The target was a HutD family protein from Acidaminococcus.

Target sequence: MDILKRSRSQAVTTRWSGGTTTEFYIDPPGSAYARRDFLIRISSATVDLEASDFTLLPDYNRIILPLRGGFTLTFPEDGNRQVTLGPLEQASFDGAWHTHSVGKAVDFNVMVRKGHTGTCEKVTGSRLLQPASRRFVYVPFLTDAQLKGAVLDGKPLEQDTLYVLPPEGSCGLTLPEGTPVLYIVVE

Starting binder sequence: MTLKDYYKIAYDAFKKSEEAGMKTLEDLVKDGKITRREASRFLYKYEPVFGLSYAILAYFEAP

Folding the sequences together gives this model.
Amino acid sequence: MDILKRSRSQAVTTRWSGGTTTEFYIDPPGSAYARRDFLIRISSATVDLEASDFTLLPDYNRIILPLRGGFTLTFPEDGNRQVTLGPLEQASFDGAWHTHSVGKAVDFNVMVRKGHTGTCEKVTGSRLLQPASRRFVYVPFLTDAQLKGAVLDGKPLEQDTLYVLPPEGSCGLTLPEGTPVLYIVVE
Amino acid sequence: MTLKDYYKIAYDAFKKSEEAGMKTLEDLVKDGKITRREASRFLYKYEPVFGLSYAILAYFEAP
């Protein structure tokens, strides 16, 4: 089983009123964001607006984090709780909530249909990644110096790229000191 | 030309009309005549009339 690579330039990018959204991964094959019939969607949006309201996705749980810039989220259905997020700081929330955002950013989204679990972990040390139903490594915006020696199963990692790992077997992740990647697991 | 070709002509005309409506809403927002929330409310209100997709409904909302 091979690791599949999805760079931003290989992914489908579409417009929304505040910028673009790039879909790195959607599952199962043939599902679509617009139909709301997907299990998992991994995406990145540019947000060039001072304030935004998130689309309601009542059948999904969401994990969001900025890759660049930052934003403050308000969750009205969770007691108007506010969280302020800088790069690679994440929040999880119910897609049915009327979530409001303030701030300009390039974000990263993991959407998982309710009934399944999704996690997103910032990994900064080398690790042997264990088998899981669906697992991914996303390499954020990084410099060439930060990526020197970063490999996944012996293949050099590229910035701004999603790697889709096979469900079986262990995958070796080697990272330079202090270099972060995102490890995503969906069950 | 076949029936398939005629269907495509009609399909493209319907899509062109949808695009024109979306451009109009976008211009009204950019000109400050309506807010993004008001544009979104219009789309949801008239979704049953125009058969709008979720992609259109969500255009003014953060993905």
């Amino acid at each position: 089983m091979d690791i599949l690579k999805r760079s931003r330039s290989q992914a489908v990018t579409t417009r929304w009123s505040g910028g673009t959204t790039t879909e790195f991964y959607i599952d199962p094959p043939g599902s679509a964001y617009a139909r709301r019939d997907f299990l998992i969607r991994i995406s990145s949006a540019t947000v060039d607006l001072e304030a935004s309201d998130f689309t309601l996705l009542p059948d999904y749980n969401r994990i969001i984090l900025p890759l660049r810039g930052g934003f403050t989220l308000t969750f009205p259905e969770d007691g108007n709780r506010q969280v302020t997020l800088g790069p690679l700081e994440q929040a999880s929330f119910d897609g049915a909530w009327h979530t409001h955002s303030v701030g300009k950013a390039v974000d990263f989204n993991v959407m998982v249909r309710k009934g399944h679990t999704g996690t997103c972990e910032k990994v900064t040390g080398s690790r042997l990644l264990q088998p899981a139903s669906r697992r991914f490594v996303y390499v954020p915006f990084l410099t060439d110096a930060q990526l020197k020696g970063a490999v996944l199963d012996g293949k050099p990692l590229e910035q701004d790229t999603l790697y889709v790992l096979p469900p079986e077997g262990s995958c070796g992740l080697t990272l330079p000191e202090g270099t972060p990647v995102l490890y995503i697991v969906v069950e | 030309m076949t029936l398939k070709d005629y269907y495509k002509i009609a399909y493209d005309a319907f899509k062109k009309s949808e695009e024109a409506g979306m451009k109009t809403l976008e211009d009204l927002v950019k000109d400050g005549k309506i807010t993004r929330r008001e544009a979104s409310r219009f789309l949801y209100k008239y979704e049953p009339v125009f058969g709008l997709s979720y992609a259109i409904l969500a255009y003014f909302e953060a993905p």

All structures and outcomes here were computed, and none was measured experimentally.

## Round 1: F60L

Binder Phe60, in the C-terminal loop, had no assignable contacts because the starting design could not be placed reliably on the target. Leucine was predicted to weaken binding. Placement stayed uncertain, leaving no structural explanation for the cost of losing the ring.

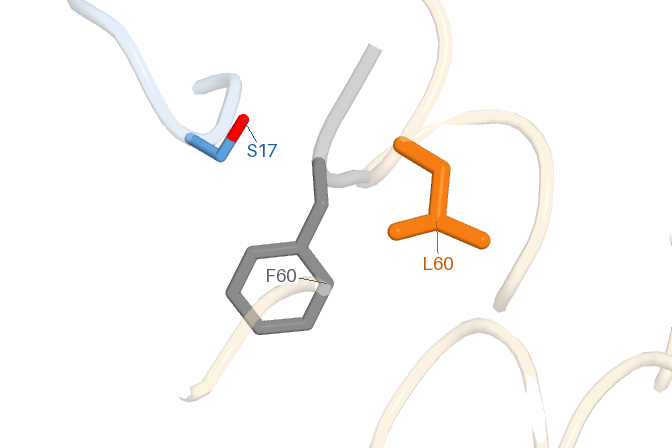
F60L beside target Ser17, with the old side chain in gray, the new one in orange and target residues in blue. In every panel, a dashed line is a polar contact in that particular model; the text counts only contacts that most of the models share.

## Round 2: Y54M

Binder Tyr54 in helix 4, likewise without known partners, became methionine. The substitution was predicted to destabilize the complex relative to the starting design. A flexible chain had replaced a rigid ring and its hydroxyl, but no dependable contacts emerged to explain the result.

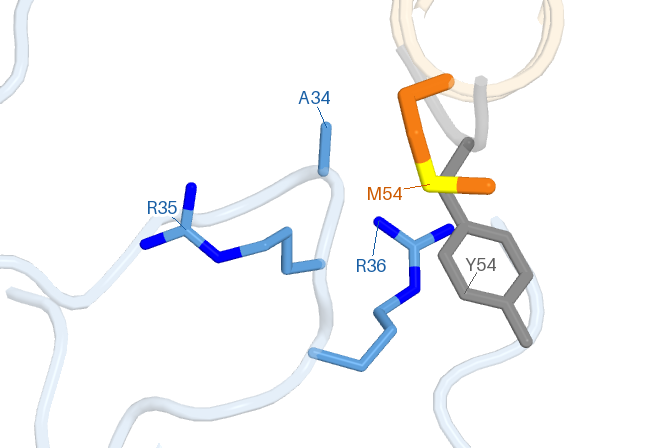
Y54M with target Ala34, Arg35 and Arg36.

## Round 3: P63Q

Glutamine replaced the binder's terminal Pro63, whose contacts were undefined, and was predicted to diminish binding. The binder's position remained unclear. Proline restricts the backbone, so the tail may have become looser.

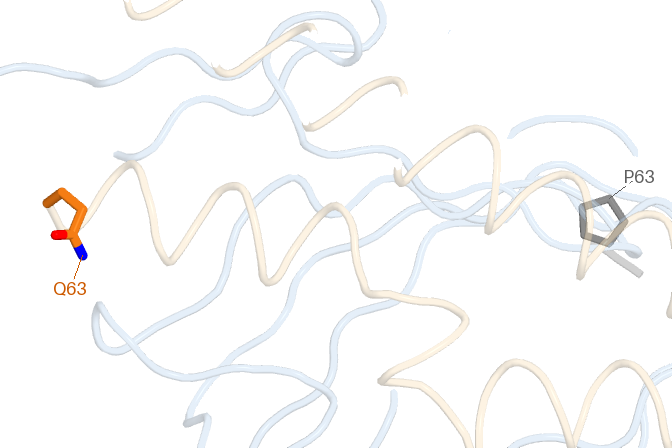
P63Q, with the old binder laid onto the new pose and no target residue close enough to draw.

## Round 4: Y59T

Binder Tyr59, at the end of helix 4, had no established partner. Threonine there was predicted to weaken binding, and the interface stayed unresolved. Its small, beta-branched side chain may have offered too little surface or suited the helix poorly.

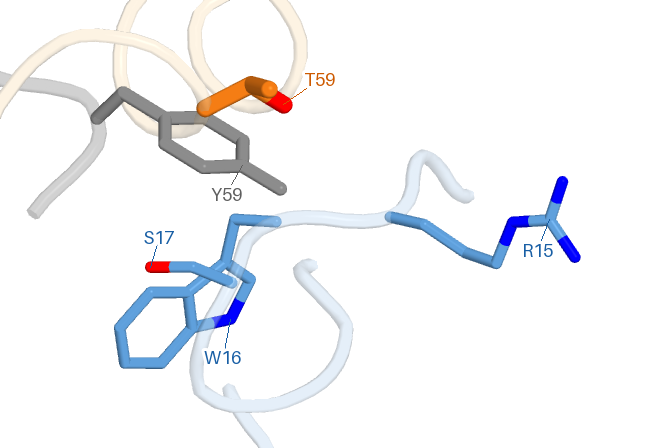
Y59T with target Arg15, Trp16 and Ser17.

## Round 5: F60N

This round exchanged binder Phe60, still without defined contacts, for small, polar asparagine. The exchange was predicted to destabilize the complex. No reliable arrangement appeared, and polarity alone seemed an unlikely cause, since nonpolar leucine had also lost ground.

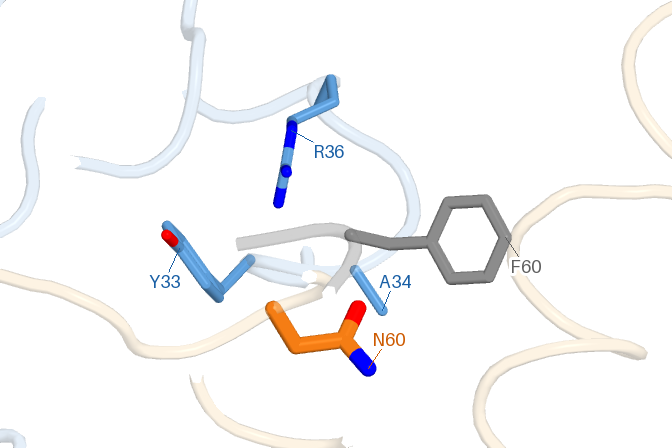
F60N with target Tyr33, Ala34 and Arg36, the old binder overlaid on the new pose.

## Round 6: F60K

Putting positively charged lysine in place of the same phenylalanine was predicted to diminish binding. Contacts again could not be assigned. Leucine, asparagine and lysine all lack an aromatic ring, which suggested that the ring itself was useful.

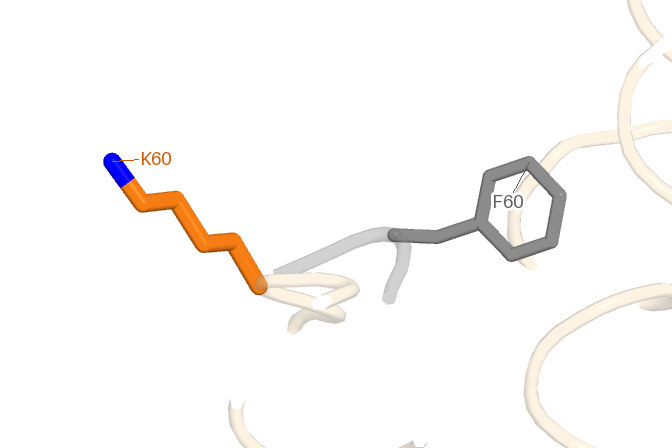
F60K, with the old binder overlaid on the new pose and no target residue within drawing range.

## Round 7: Y59L

Binder Tyr59, its partners still unknown, was changed to leucine. This was predicted to weaken binding, so the starting design remained the running best. Docking was still uncertain. Because leucine suits helices, loss of tyrosine's broad ring or hydroxyl fitted both substitutions here better than helix disruption did.

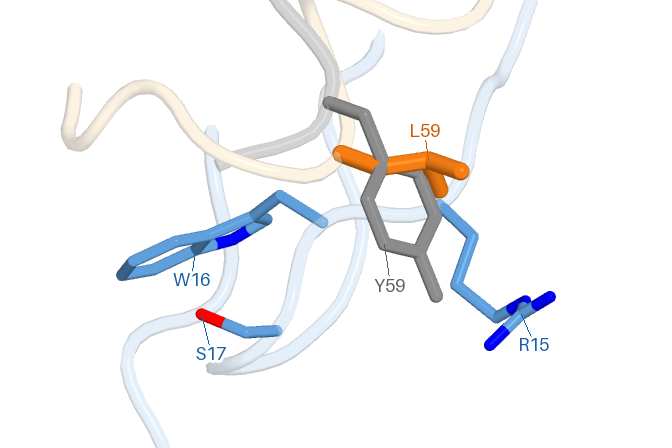
Y59L with target Arg15, Trp16 and Ser17, the old binder superimposed on the new pose.

## Round 8: E61Q

Glu61, in the binder's terminal loop and without defined contacts, became glutamine. The substitution was predicted to strengthen binding and was carried forward. The binder now had a credible position, with Gln61 resting against target Thr55. Glutamine keeps glutamate's length but drops the charge and can donate hydrogen bonds, which may have made the loop easier to settle against the target.

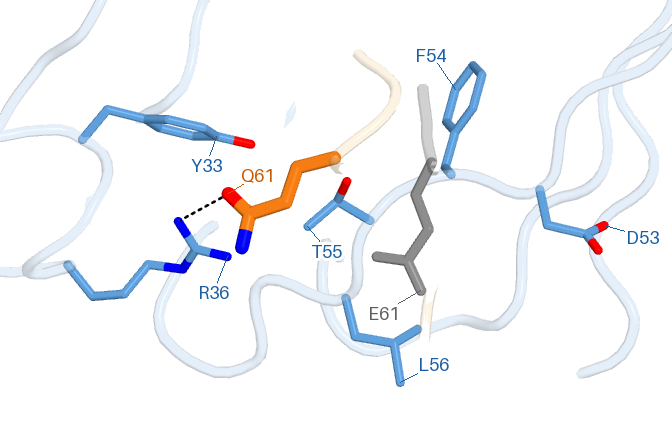
E61Q with target Tyr33, Arg36, Asp53, Phe54, Thr55 and Leu56.

## Round 9: E26D

Binder Glu26 in helix 2 made no persistent contact with the target. Shortening it to aspartate was predicted to stabilize the complex, giving a new running best. Asp26 did not engage the target either, so contacts did not explain the gain.

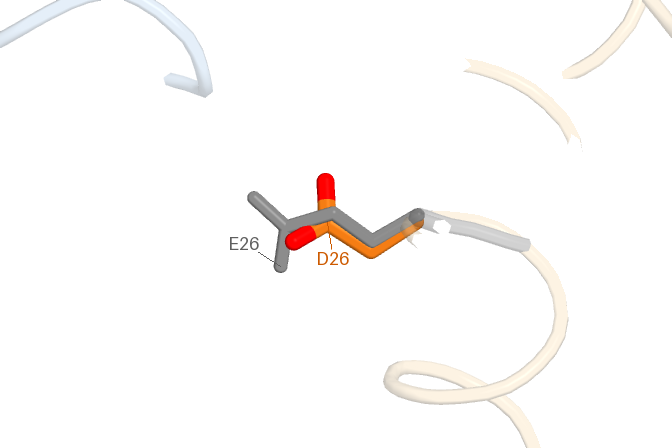
E26D, with no target residue near enough to show.

## Round 10: A62V

Binder Ala62 lay against target Trp16, while its backbone hydrogen-bonded to both the backbone and side chain of target Thr55. Valine at this loop position was predicted to weaken binding greatly.

Val62 kept Trp16 and also reached target Ser52, Asp53 and Phe54, but lost the backbone-to-backbone bond. Elsewhere, binder Arg36 met target Leu49, binder Pro63 met target Thr21, and binder Tyr44 stopped packing against target Ala34. The branched side chain was probably too bulky, shifting the binder even as it touched more residues.

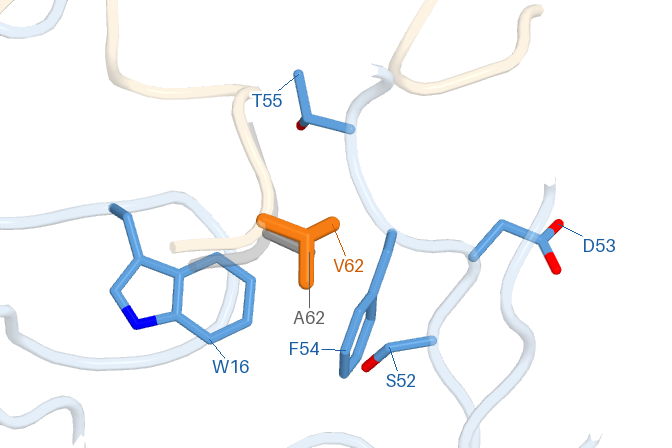
A62V with target Trp16, Ser52, Asp53, Phe54 and Thr55.

## Round 11: A55E

Ala55 in binder helix 4 only grazed target Thr14. Glutamate was predicted to boost binding and joined the running best. Glu55 packed against Thr14, and binder Arg36 traded a hydrogen bond with target Ser17 for one with the backbone of target Asp53. The longer reach, the repositioned arginine or both could have helped.

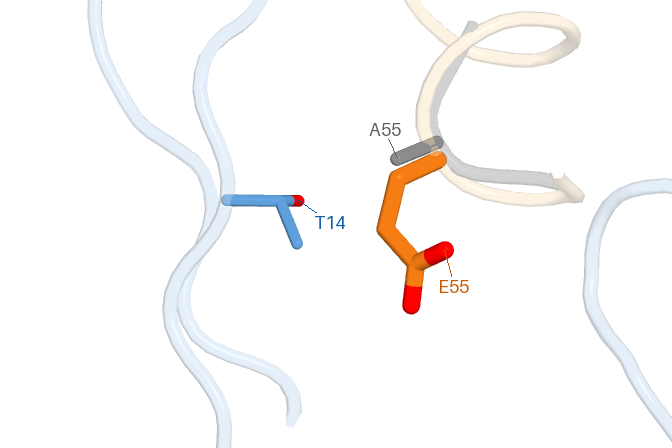
A55E beside target Thr14.

## Round 12: V49E

Binder Val49 in helix 3, which had no lasting target contact, became glutamate. The change was predicted to strengthen binding and was kept. Glu49 also lacked a steady partner on the target, so any benefit was presumably indirect, perhaps from glutamate's greater preference for helices.

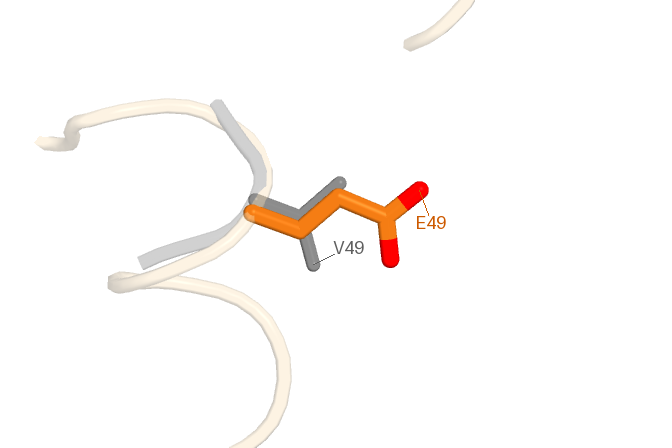
V49E, with no target residue close enough to include.

## Round 13: P63Y

In the running best, binder Pro63 nestled against target Trp16, Ser52 and Phe54 and shared a backbone hydrogen bond with target Thr55. Tyrosine was predicted to destabilize the complex severely. The binder could no longer be placed reliably. Together with the earlier glutamine result, this suggested a preference for proline's compact, rigid ring beside these aromatic residues.

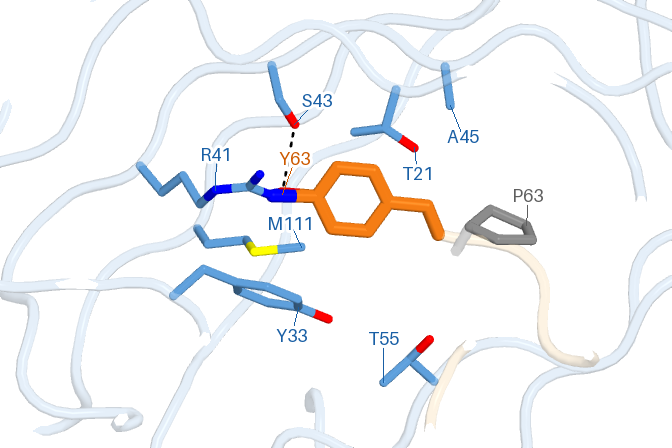
P63Y with target residues including Thr21, Tyr33, Arg41 and Thr55.

## Round 14: R37I

From helix 3, binder Arg37 hydrogen-bonded to the backbone of target Phe54 and leaned on target Leu56. Replacing it with isoleucine was predicted to diminish binding sharply. No trustworthy pose remained. Isoleucine's shorter, nonpolar side chain cannot donate a hydrogen bond, so an anchor was probably lost.

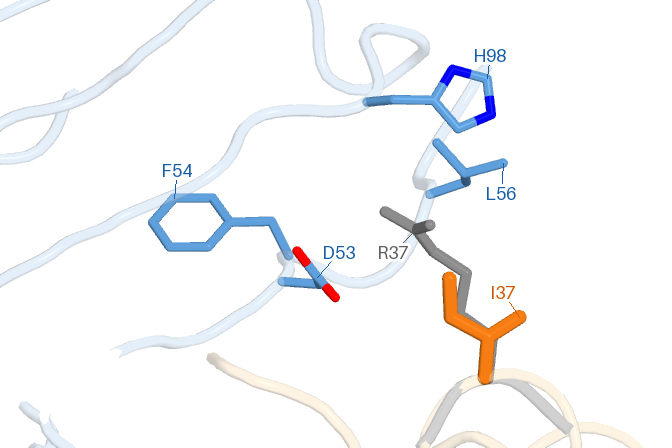
R37I with target Asp53, Phe54, Leu56 and His98.

## Round 15: R36Q

Neighboring binder Arg36, hydrogen-bonded to the backbone of target Asp53, became glutamine. This was predicted to weaken binding substantially.

Gln36 instead bonded to target Ser17 and touched target Leu49. Binder Ala62 regained a backbone-to-backbone bond with target Thr55 that the running best lacked, while binder Tyr59 lost its packing against target Arg15. Arginine's length and charge may have held an alignment that the new contacts could not replace.

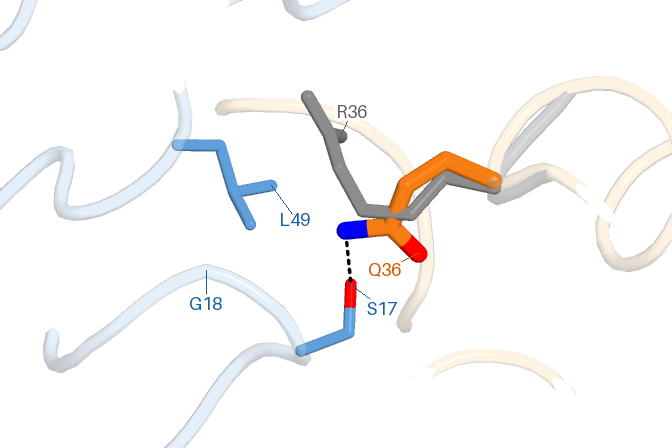
R36Q with target Ser17, Gly18 and Leu49, the old binder laid onto the new pose.

## Round 16: Y54W

Binder Tyr54 now lay across target Ala32, Ala34 and Arg35 and hydrogen-bonded to that arginine. The larger tryptophan was predicted to destabilize the complex markedly. It retained packing against Ala34 and Arg35 but lost Ala32 and the hydrogen bond. Tyrosine's shape and hydroxyl likely mattered, consistent with methionine also faring worse.

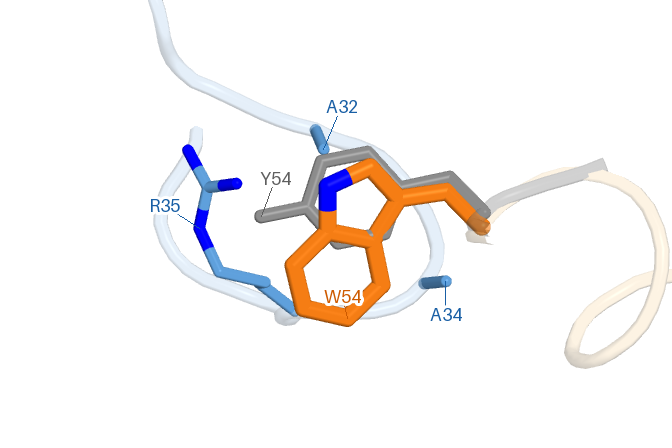
Y54W with target Ala32, Ala34 and Arg35.

## Round 17: R37N

Asparagine replaced binder Arg37, which held the target's Phe54 backbone and Leu56. The substitution was predicted to diminish binding and was not kept. Asn37 made no sustained target contact. With both a polar and a nonpolar replacement falling short, the position appeared to need long reach as well as hydrogen bonding.

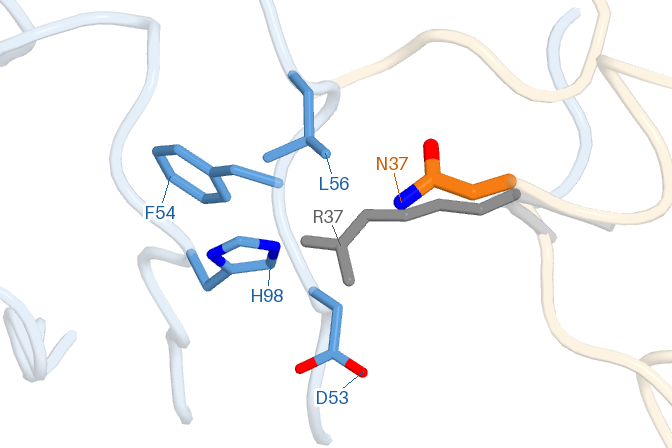
R37N with target Asp53, Phe54, Leu56 and His98.

## The resulting design

The best design overall was E26D+V49E+A55E+E61Q. These substitutions together were predicted to strengthen binding greatly over the start, and the interface was modelled with confidence.

Final binder sequence: MTLKDYYKIAYDAFKKSEEAGMKTLDDLVKDGKITRREASRFLYKYEPEFGLSYEILAYFQAP

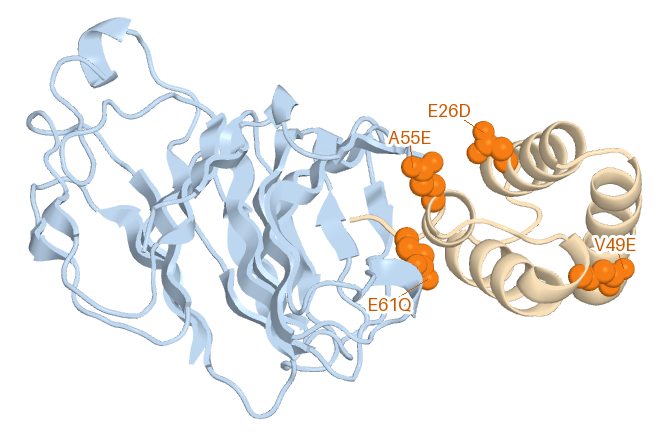
The final complex, with the target in pale blue, the binder in pale orange and side chains that differ from the start as orange spheres.

## What the predictions favored

The predictions favored a close-fitting binder tail along target Trp16 and Thr55, with neutral glutamine at 61, small alanine at 62 and proline at 63. Each used its backbone to hydrogen-bond to Thr55, and Gln61 also bonded to target Tyr33 and Arg36.

In binder helix 3, long arginines were preferred at 36 and 37, reaching the target backbone at Asp53 and Phe54. Binder Tyr44 and Leu57 met target Ala34, and binder Ala58 met target Tyr33, though these positions were never varied.

In and just beyond binder helix 4, the favored side chains were Tyr54 against target Ala32, Ala34 and Arg35, Glu55 against target Thr14, Tyr59 along target Arg15 to Ser17, and aromatic Phe60 on that serine.

The predictions argued against shortening the arginines, replacing the aromatic residues at 54, 59 and 60, or adding bulk at 62 or 63, even where a larger side chain touched more of the target.